Antibody Fv design against an M48 family metallopeptidase

The target was an M48 family metallopeptidase from Aminiphilus, possibly a single domain of it. The site consisted of helices bordered by short strands and loops.

Target sequence: MKESPEFSFASATTLPFLGRHLPLTVIPPEPGTPLFRLSDERFELRRDGRDRGASLFADWCAAWLRPHIASRLPGLAEKAGVTYSGFSVRTCRSRWGSCSASGRLSFASGLAMAETDLIEYVLVHELCHRREMNHSSRFWNHVERLLPDWRSRRSRLRELSPLLRFFR

Starting Fv: VH: EVKLEESGGGLVQPGRSMKLSCVASGFTSKINIMNWVRQSPEKGLEWIAQIINLGVITETYYSDSVKGRFTISRDDSKSSVYLQMKNLRSEDMGIYYCTWRGPDDTNWGQGTSVTVSS VL: DVVMTQTPLSLPVSLGDQASISCRSSQSIDDYFGETELHWYLQKPGQSPKLLIHRASNRASGVPDRFSGSGSGTDFTLKISRVEAEDLGVYFCSQDLEDTTTFGGGTKLELK

Modelled complex:
Amino acid sequence: MKESPEFSFASATTLPFLGRHLPLTVIPPEPGTPLFRLSDERFELRRDGRDRGASLFADWCAAWLRPHIASRLPGLAEKAGVTYSGFSVRTCRSRWGSCSASGRLSFASGLAMAETDLIEYVLVHELCHRREMNHSSRFWNHVERLLPDWRSRRSRLRELSPLLRFFR
Amino acid sequence: EVKLEESGGGLVQPGRSMKLSCVASGFTSKINIMNWVRQSPEKGLEWIAQIINLGVITETYYSDSVKGRFTISRDDSKSSVYLQMKNLRSEDMGIYYCTWRGPDDTNWGQGTSVTVSS
Amino acid sequence: DVVMTQTPLSLPVSLGDQASISCRSSQSIDDYFGETELHWYLQKPGQSPKLLIHRASNRASGVPDRFSGSGSGTDFTLKISRVEAEDLGVYFCSQDLEDTTTFGGGTKLELK
């Protein structure tokens, strides 16, 4: 049986974002400065937030991801010819996304670590479940119509699956 | 092509330590996942430990049977992965394989034998 | 933990026979992408396991077409349409879903 990874944010020197590994720097506490931020291609973590580093990064990823999905999802749904009843972003260690029978979509906050075309793949994947609640050839035909290179995107995203366990 | 070669096995007394080595080459993935798997007559094939490269961050995982006693590590300058085994028990004996798990394949070394005997 | 159960433990055959080996998982081993992380290996005496079938039905490079894998959900089958001497050995199934890896107990394919 595998255990979850043991991370120490105190020892991390980079964090993944959009398929890149950006530096992480611990900074002094300063009035008016958030505990965790991305500035000038660098993540900054205030020393007084250091014990919460992983949760601060997870919250930051979700906060970045929500407006990104909100801006892109309606256009993709229109192209797919489907509707959905809303979406949420949450931490999930096992799946990049899901679609309920009622059309509620859910996306893992860890998607912020993947390149944007992989994020788009997950959006399309979950929208296509509005046509097929399985992974039959009909489902993949719907995906292919929107993303002809879906096999490559799926393969690349599969290699990133361990990153979902990065959040606790 | 990924190539894997284990070494370091042999005879060891219970309670003692042993370090296994795996020389590996040919990694093509940004996420580089290496495992140790052991094989014994009683338990068959059993996954033992995994090391994952997340860029500059390395993560390790252990089966419950070895947690706290075994340590997986890597040395990129030698293209090597190691399994440090401490406080060995008779149930640890078997053939230890180094494996690499890619997206569409799994490569195994030839294995190195560990015998735990008083 | 996902338990992988193989049957039979031993499968005596004559050369030219069809052989069929069963593997059952205690729960679904489909990944997020809808692919089954079920793999088959052959281990010949004195050798390490070699991949035969990945993701339930895909033959690995160099594996003859007399080997086929099938199944979905929790029930999986490896078939050998005409057994040859080089096919003798121990067959293992495995699941490799996420952060777990477990193996079946093995099936020895041997001459009657």
């Amino acid at each position: 049986m595998k255990e979850s990874p043991e991370f120490s944010f105190a020892s991390a020197t980079t964090l993944p974002f959009l398929g890149r590994h950006l530096p992480l720097t611990v900074i002094p506490p300063e009035p008016g400065t958030p505990l965790f931020r991305l500035s000038d291609e660098r993540f900054e973590l205030r020393r007084d937030g250091r014990d919460r580093g992983a949760s601060l990064f997870a919250d930051w990823c979700a906060a970045w991801l929500r407006p990104h999905i909100a801006s892109r999802l309606p256009g993709l749904a229109e192209k797919a010819g489907v509707t959905y009843s809303g979406f949420s972003v949450r931490t999930c260690r096992s799946r990049w996304g899901s679609c309920s029978a009622s059309g509620r979509l859910s996306f893992a906050s860890g998607l912020a670590m993947a390149e944007t075309d992989l994020i788009e793949y997950v959006l399309v994947h979950e929208l296509c479940h509005r046509r097929e609640m399985n992974h039959s050839s009909r489902f993949w035909n719907h995906v292919e119509r929107l993303l002809p290179d879906w096999r490559s995107r799926r393969s690349r995203l599969r290699e990133l699956s361990p990153l979902l366990r990065f959040f606790r | 092509e990924v190539k894997l070669e284990e070494s370091g096995g042999g005879l060891v007394q219970p309670g003692r330590s042993m370090k296994l080595s795996c020389v590996a080459s040919g990694f093509t993935s940004k996420i580089n996942i290496m495992n140790w798997v052991r094989q014994s007559p009683e338990k068959g094939l059993e996954w033992i430990a995994q090391i994952i490269n997340l860029g500059v961050i390395t993560e390790t995982y252990y089966s419950d049977s070895v947690k706290g006693r075994f340590t997986i590590s890597r040395d990129d300058s030698k293209s090597s992965v190691y399994l440090q085994m401490k406080n060995l028990r008779s149930e640890d004996m078997g053939i230890y394989y180094c494996t690499w798990r890619g997206p569409d394949d799994t490569n195994w070394g030839q294995g190195t034998s560990v015998t735990v005997s008083s | 933990d996902v338990v992988m159960t193989q049957t039979p433990l031993s499968l005596p055959v004559s050369l030219g026979d069809q052989a069929s080996i069963s593997c059952r998982s205690s729960q679904s081993i489909d990944d997020y992408f809808g692919e089954t992380e079920l793999h088959w290996y052959l281990q010949k005496p004195g050798q390490s396991p070699k991949l035969l079938i990945h993701r339930a039905s895909n033959r690995a490079s160099g594996v003859p077409d007399r080997f086929s894998g099938s199944g979905s959900g929790t029930d999986f089958t490896l078939k050998i349409s005409r057994v040859e001497a080089e096919d003798l050995g121990v067959y293992f199934c495995s699941q490799d879903l996420e952060d777990t890896t477990t193996f079946g107990g093995g099936t020895k394919l041997e001459l009657k």

Every structure and outcome here was computed from modelled complexes, not measured. Numbering is sequential along each chain. Antibody residues are marked heavy-chain or light-chain, and the residues they contact are the target's. Each variant was compared with the parent sequence, the best design up to that point.

1. Light-chain Y32->R and F33->L altered CDR-L1. Y32 had touched R95, W96, G97 and H125 and hydrogen-bonded to E126, while F33 lay against Y121, R154, L157 and R158. The variant was predicted to bind far worse, and no reliable complex emerged. Losing both rings probably left these surfaces poorly filled.

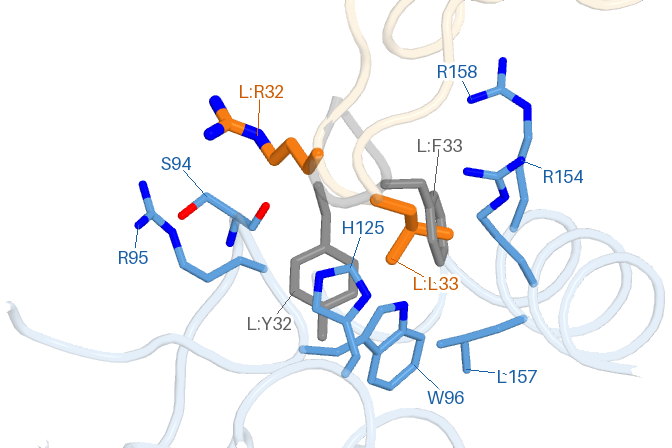
Light-chain Y32->R and F33->L near target R95, W96, H125 and R158, with old side chains gray, new ones orange and target residues blue. Each close-up shows one of several predicted models, with close polar atoms joined by dashes; a bond that most other predictions lack is treated as absent in the text.

2. Light-chain Y32->W changed the same tyrosine, alongside light-chain D99->I in CDR-L3, where aspartate had grazed R93 and R165. The modelled interface improved, and this became the parent sequence. W32 hydrogen-bonded to E126 and the G97 backbone and newly reached Y121, V122 and L157, while I99 rested against R165. Light-chain F33 left Y121 but gained a backbone hydrogen bond to R154. The larger ring plausibly filled the pocket better, though either mutation could have contributed.

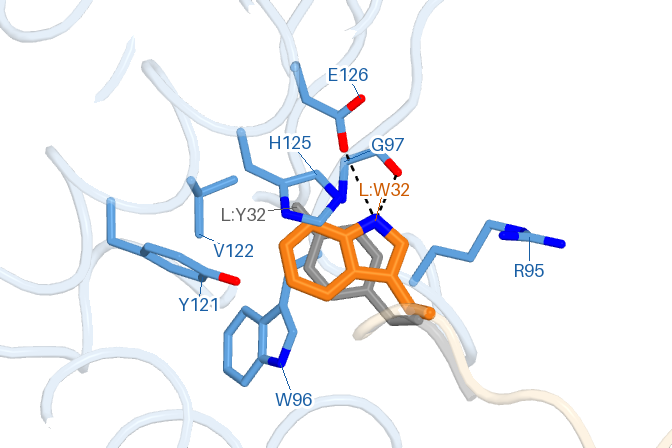
Light-chain Y32->W with target W96, G97, Y121, V122, H125 and E126.

3. Heavy-chain I52->A shortened a CDR-H2 side chain touching P162, and light-chain W32->L replaced the ring in the pocket. The variant was far inferior by the score and had no dependable placement. Leucine can neither match tryptophan's surface nor hydrogen-bond through its side chain, a likely cost.

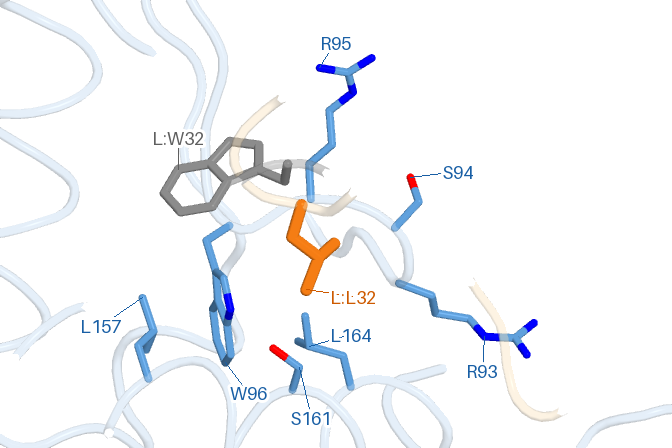
Light-chain W32->L with target R95, W96 and L157.

4. Heavy-chain L54->R and P103->H changed residues touching L163 and E159, respectively. Light-chain F33->S removed the ring against W96, R154, L157 and R158, and light-chain E35->Y removed the carboxylate paired with R154 and R158. Binding was much less likely, by the model, which found no settled arrangement. Nonpolar contacts and salt bridges were given up together, so no single cause stood out.

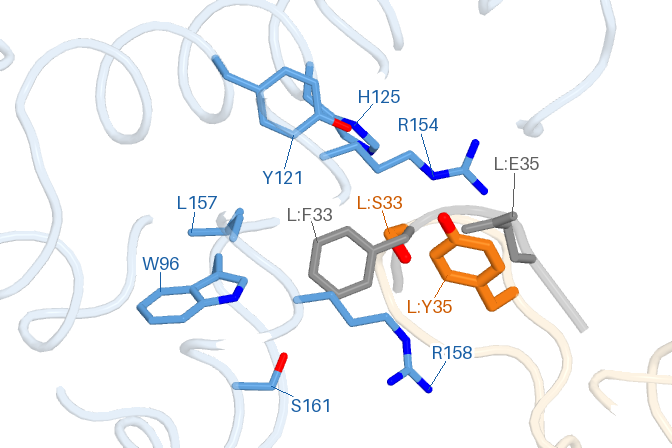
Light-chain F33->S and E35->Y with target W96, R154, L157 and R158.

5. Heavy-chain K30->R replaced a CDR-H1 lysine that brushed H21, and heavy-chain I57->S replaced a CDR-H2 contact with F166. The pair was computed to be favorable and was carried forward. R30 hydrogen-bonded to H21, S57 met F7, and the Fv shifted on the target. The benefit may have come from the new bond or from that repositioning.

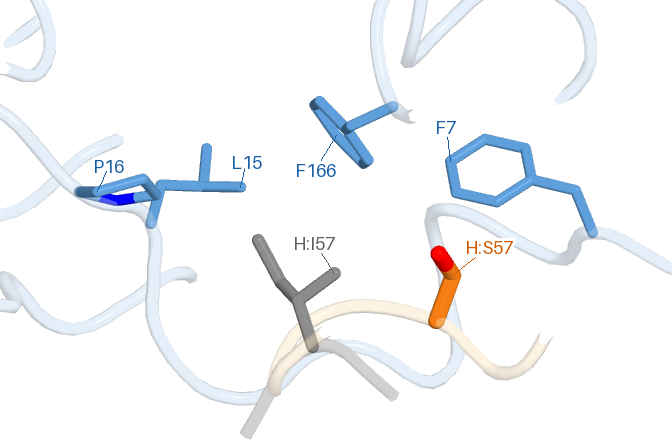
Heavy-chain I57->S with target F7, L15, P16 and F166.

6. Heavy-chain P103->L changed the CDR-H3 proline against E159, and light-chain D30->L changed a residue with no lasting contact. This variant was predicted to bind worse and was dropped. L103 lay against R158, and L30 only skimmed H135. These contacts did not explain the decline.

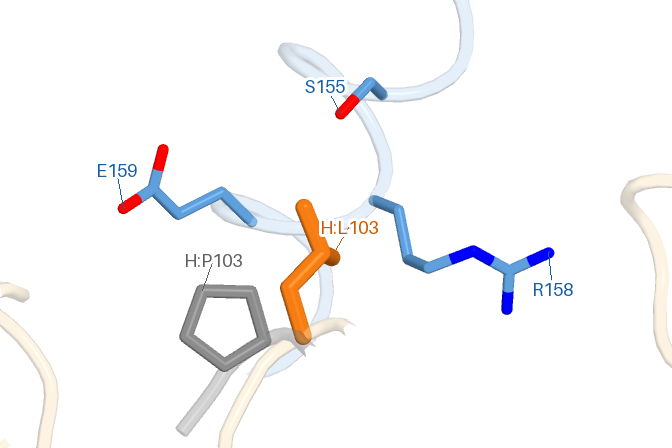
Heavy-chain P103->L with target S155, R158 and E159.

7. Heavy-chain I52->Q and light-chain I99->W replaced isoleucines touching P162 and R165, respectively. The modelled interface deteriorated sharply. Q52 hardly reached P162, while W99 contacted K2 and R165. Heavy-chain K67 gained a salt bridge to E3, but heavy-chain Q50 lost its hydrogen bond to R165 and heavy-chain L54 left F166. The bulky tryptophan or the polar glutamine may have unsettled CDR-H2.

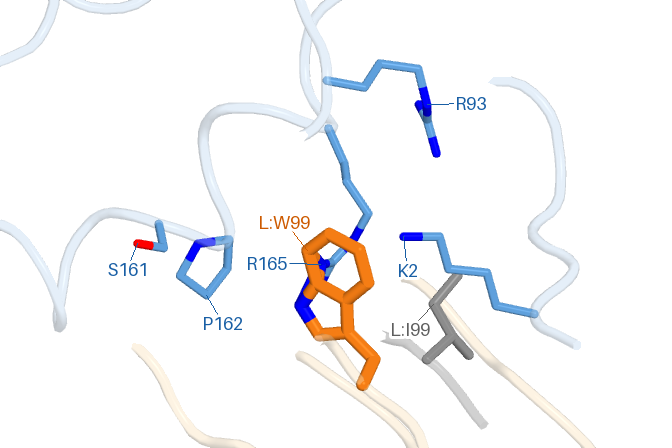
Light-chain I99->W with target K2, R93 and R165.

8. Heavy-chain R30->H and P103->R changed the contacts with H21 and E159. Light-chain F33->Y added a hydroxyl to the ring beside W96, and light-chain E35->V removed the partner of R154 and R158. The result was computed to be strongly unfavorable. R103 formed a salt bridge with E159, and Y33 added hydrogen bonds to W96, S161 and the L157 and R158 backbones. However, H30 lost H21, V35 only grazed R158, and light-chain R55 left R158. The new bonds apparently could not offset the losses, notably of E35's salt bridges.

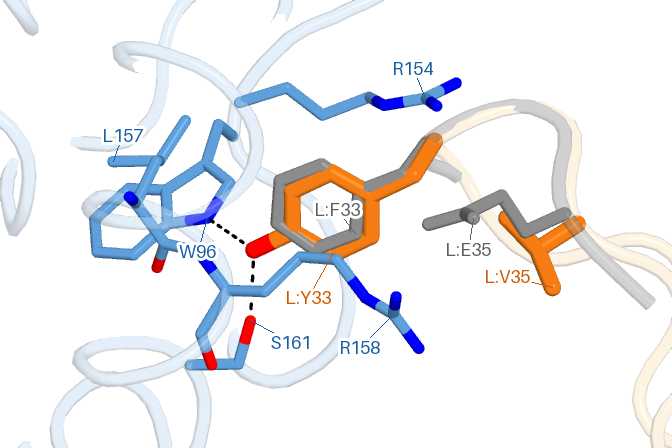
Light-chain F33->Y and E35->V with target W96, R154, R158 and S161.

9. Four heavy-chain mutations came together: I52->V at P162, N53->D with no steady partner, V56->I at A12 and L15, and P103->L at E159. The variant was superior by the score and became the parent sequence. I56 spanned L15 and F166, and L103 met S155 and R158. V52 just brushed R165, D53 still had no partner, and light-chain I99 left R165. Better nonpolar contact at heavy-chain 56 was one possible reason. P103->L had also appeared in the inferior sixth variant, so its own effect remained unclear.

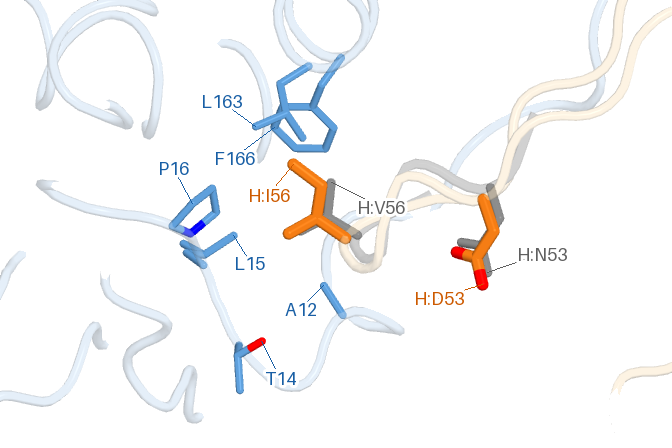
Heavy-chain V56->I and N53->D with target A12, L15 and F166.

10. Heavy-chain R30->L and V52->T changed residues now only grazing E159 and R165. Heavy-chain L54->I reshaped the contact with P162, L163 and F166, and light-chain F33->P replaced the ring beside W96. Predicted binding was far worse, with no trustworthy complex. Proline removes the aromatic surface and constrains the backbone, making it a plausible but unisolated cause.

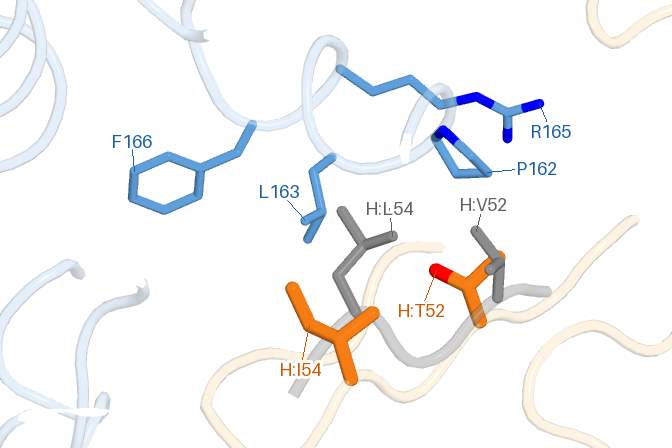
Heavy-chain L54->I and V52->T, laid onto the earlier design's pose, with target P162, L163, R165 and F166.

11. Heavy-chain S57->I restored isoleucine where serine now touched F166, and light-chain E35->R reversed the charge facing R154 and R158. The variant was much less likely to bind, by the model, and could not be placed reliably. An arginine facing two others would be expected to repel them.

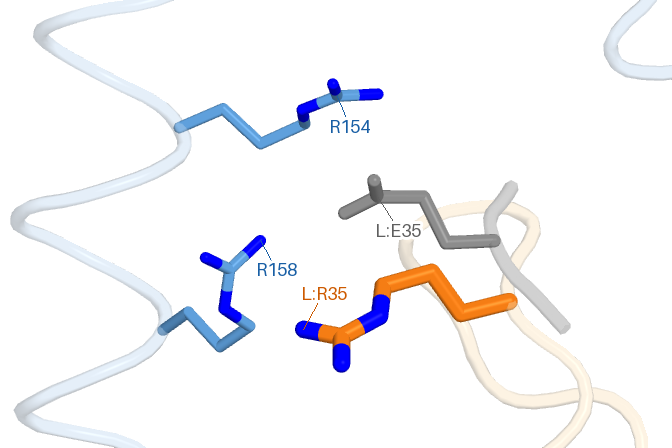
Light-chain E35->R with target R154 and R158.

12. Heavy-chain I31->R replaced a contact with P162 and L163, and heavy-chain Q50->M removed the amide bonded to R165. Light-chain D31->F removed a salt bridge to R158, and light-chain G34->V enlarged a residue skimming H135 and W140. The combination was far inferior by the score and gave no convincing complex. Lost polar pairings, charge on a nonpolar patch or crowding could each have contributed.

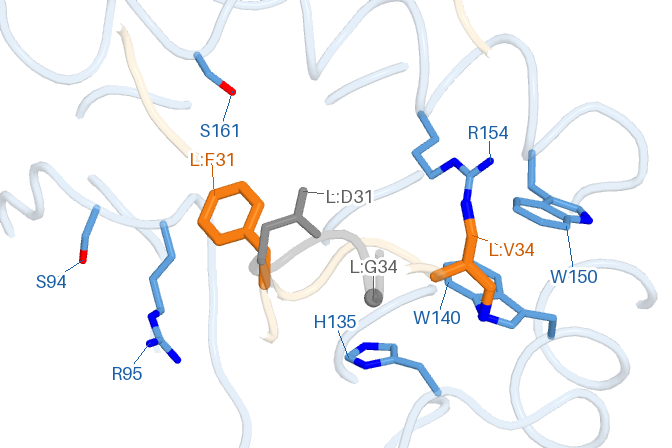
Light-chain D31->F and G34->V with target H135, W140 and R154.

13. Heavy-chain I56->V trimmed the contact with L15 and F166, while light-chain W32->L again replaced the ring bonded to E126. The variant was predicted to bind far worse, and its placement was uncertain. Earlier parent sequences had tolerated that valine, so losing the tryptophan was the likelier cause.

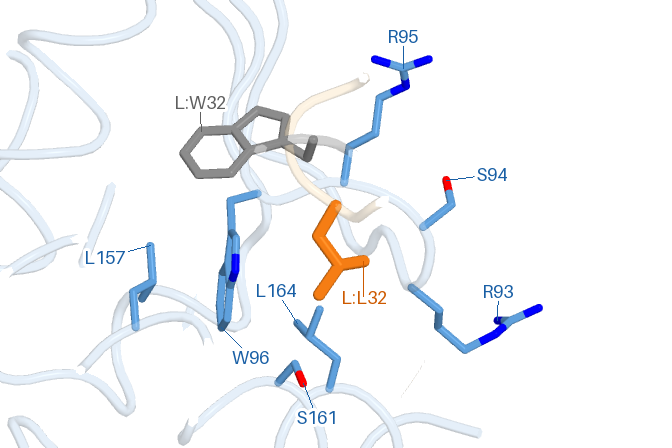
Light-chain W32->L with target R95, W96 and L157.

14. Heavy-chain L54->I changed the branching against P162, L163 and F166, and light-chain D31->A removed the carboxylate paired with R158. The modelled interface deteriorated greatly. I54 kept the same partners and light-chain W32 gained a backbone hydrogen bond to H135, but A31 made no lasting contact. This pointed to the lost salt bridge, although a subtler misfit of isoleucine remained possible.

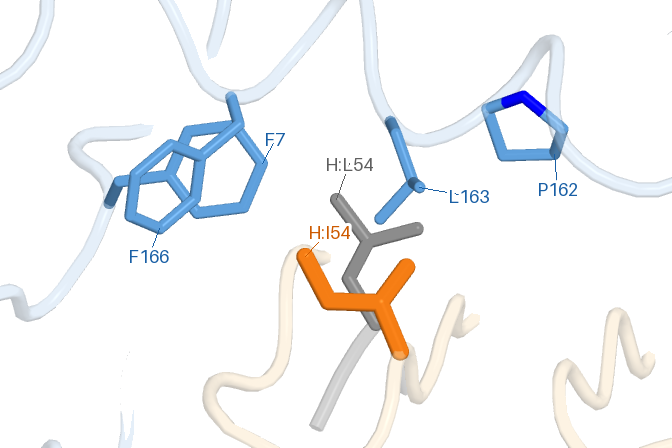
Heavy-chain L54->I with target P162, L163 and F166.

The ninth variant was the best overall, predicted with a confident interface to bind far better than the start. It carried light-chain Y32->W and D99->I, and heavy-chain K30->R, I52->V, N53->D, V56->I, I57->S and P103->L.

Final Fv: VH: EVKLEESGGGLVQPGRSMKLSCVASGFTSRINIMNWVRQSPEKGLEWIAQIVDLGISTETYYSDSVKGRFTISRDDSKSSVYLQMKNLRSEDMGIYYCTWRGLDDTNWGQGTSVTVSS VL: DVVMTQTPLSLPVSLGDQASISCRSSQSIDDWFGETELHWYLQKPGQSPKLLIHRASNRASGVPDRFSGSGSGTDFTLKISRVEAEDLGVYFCSQDLEITTTFGGGTKLELK

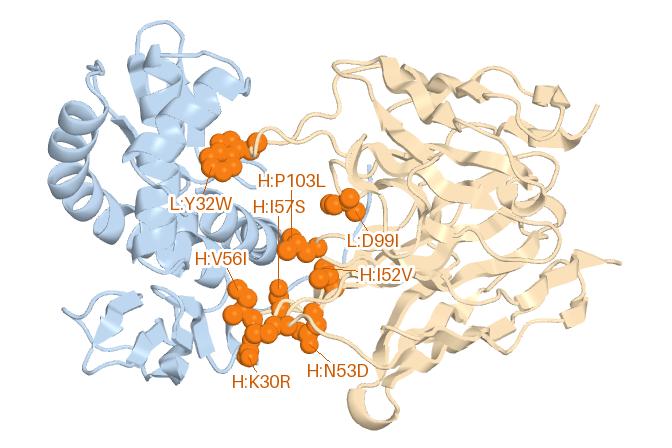
The final complex, with the target pale blue, the Fv pale orange and side chains differing from the start as orange spheres.

For this target, the predictions favored a large aromatic at light-chain 32, with tryptophan filling the pocket around W96, Y121 and H125 and bonding to E126. They also favored phenylalanine at light-chain 33 and carboxylates at light-chain 31 and 35 facing R158 and R154, joined by light-chain E37 at R158. Nonpolar side chains at heavy-chain 31, 54 and 56 covered P162, L163, F166 and L15. Beside these, small heavy-chain S57 touched F166, heavy-chain Q50 bonded to R165, and heavy-chain E59 paired with R168. Although mutations were never tested singly, the predictions argued against replacing the CDR-L1 rings with nonaromatic residues, neutralizing or reversing the D31 and E35 charges in that loop, or putting arginine on the nonpolar patch.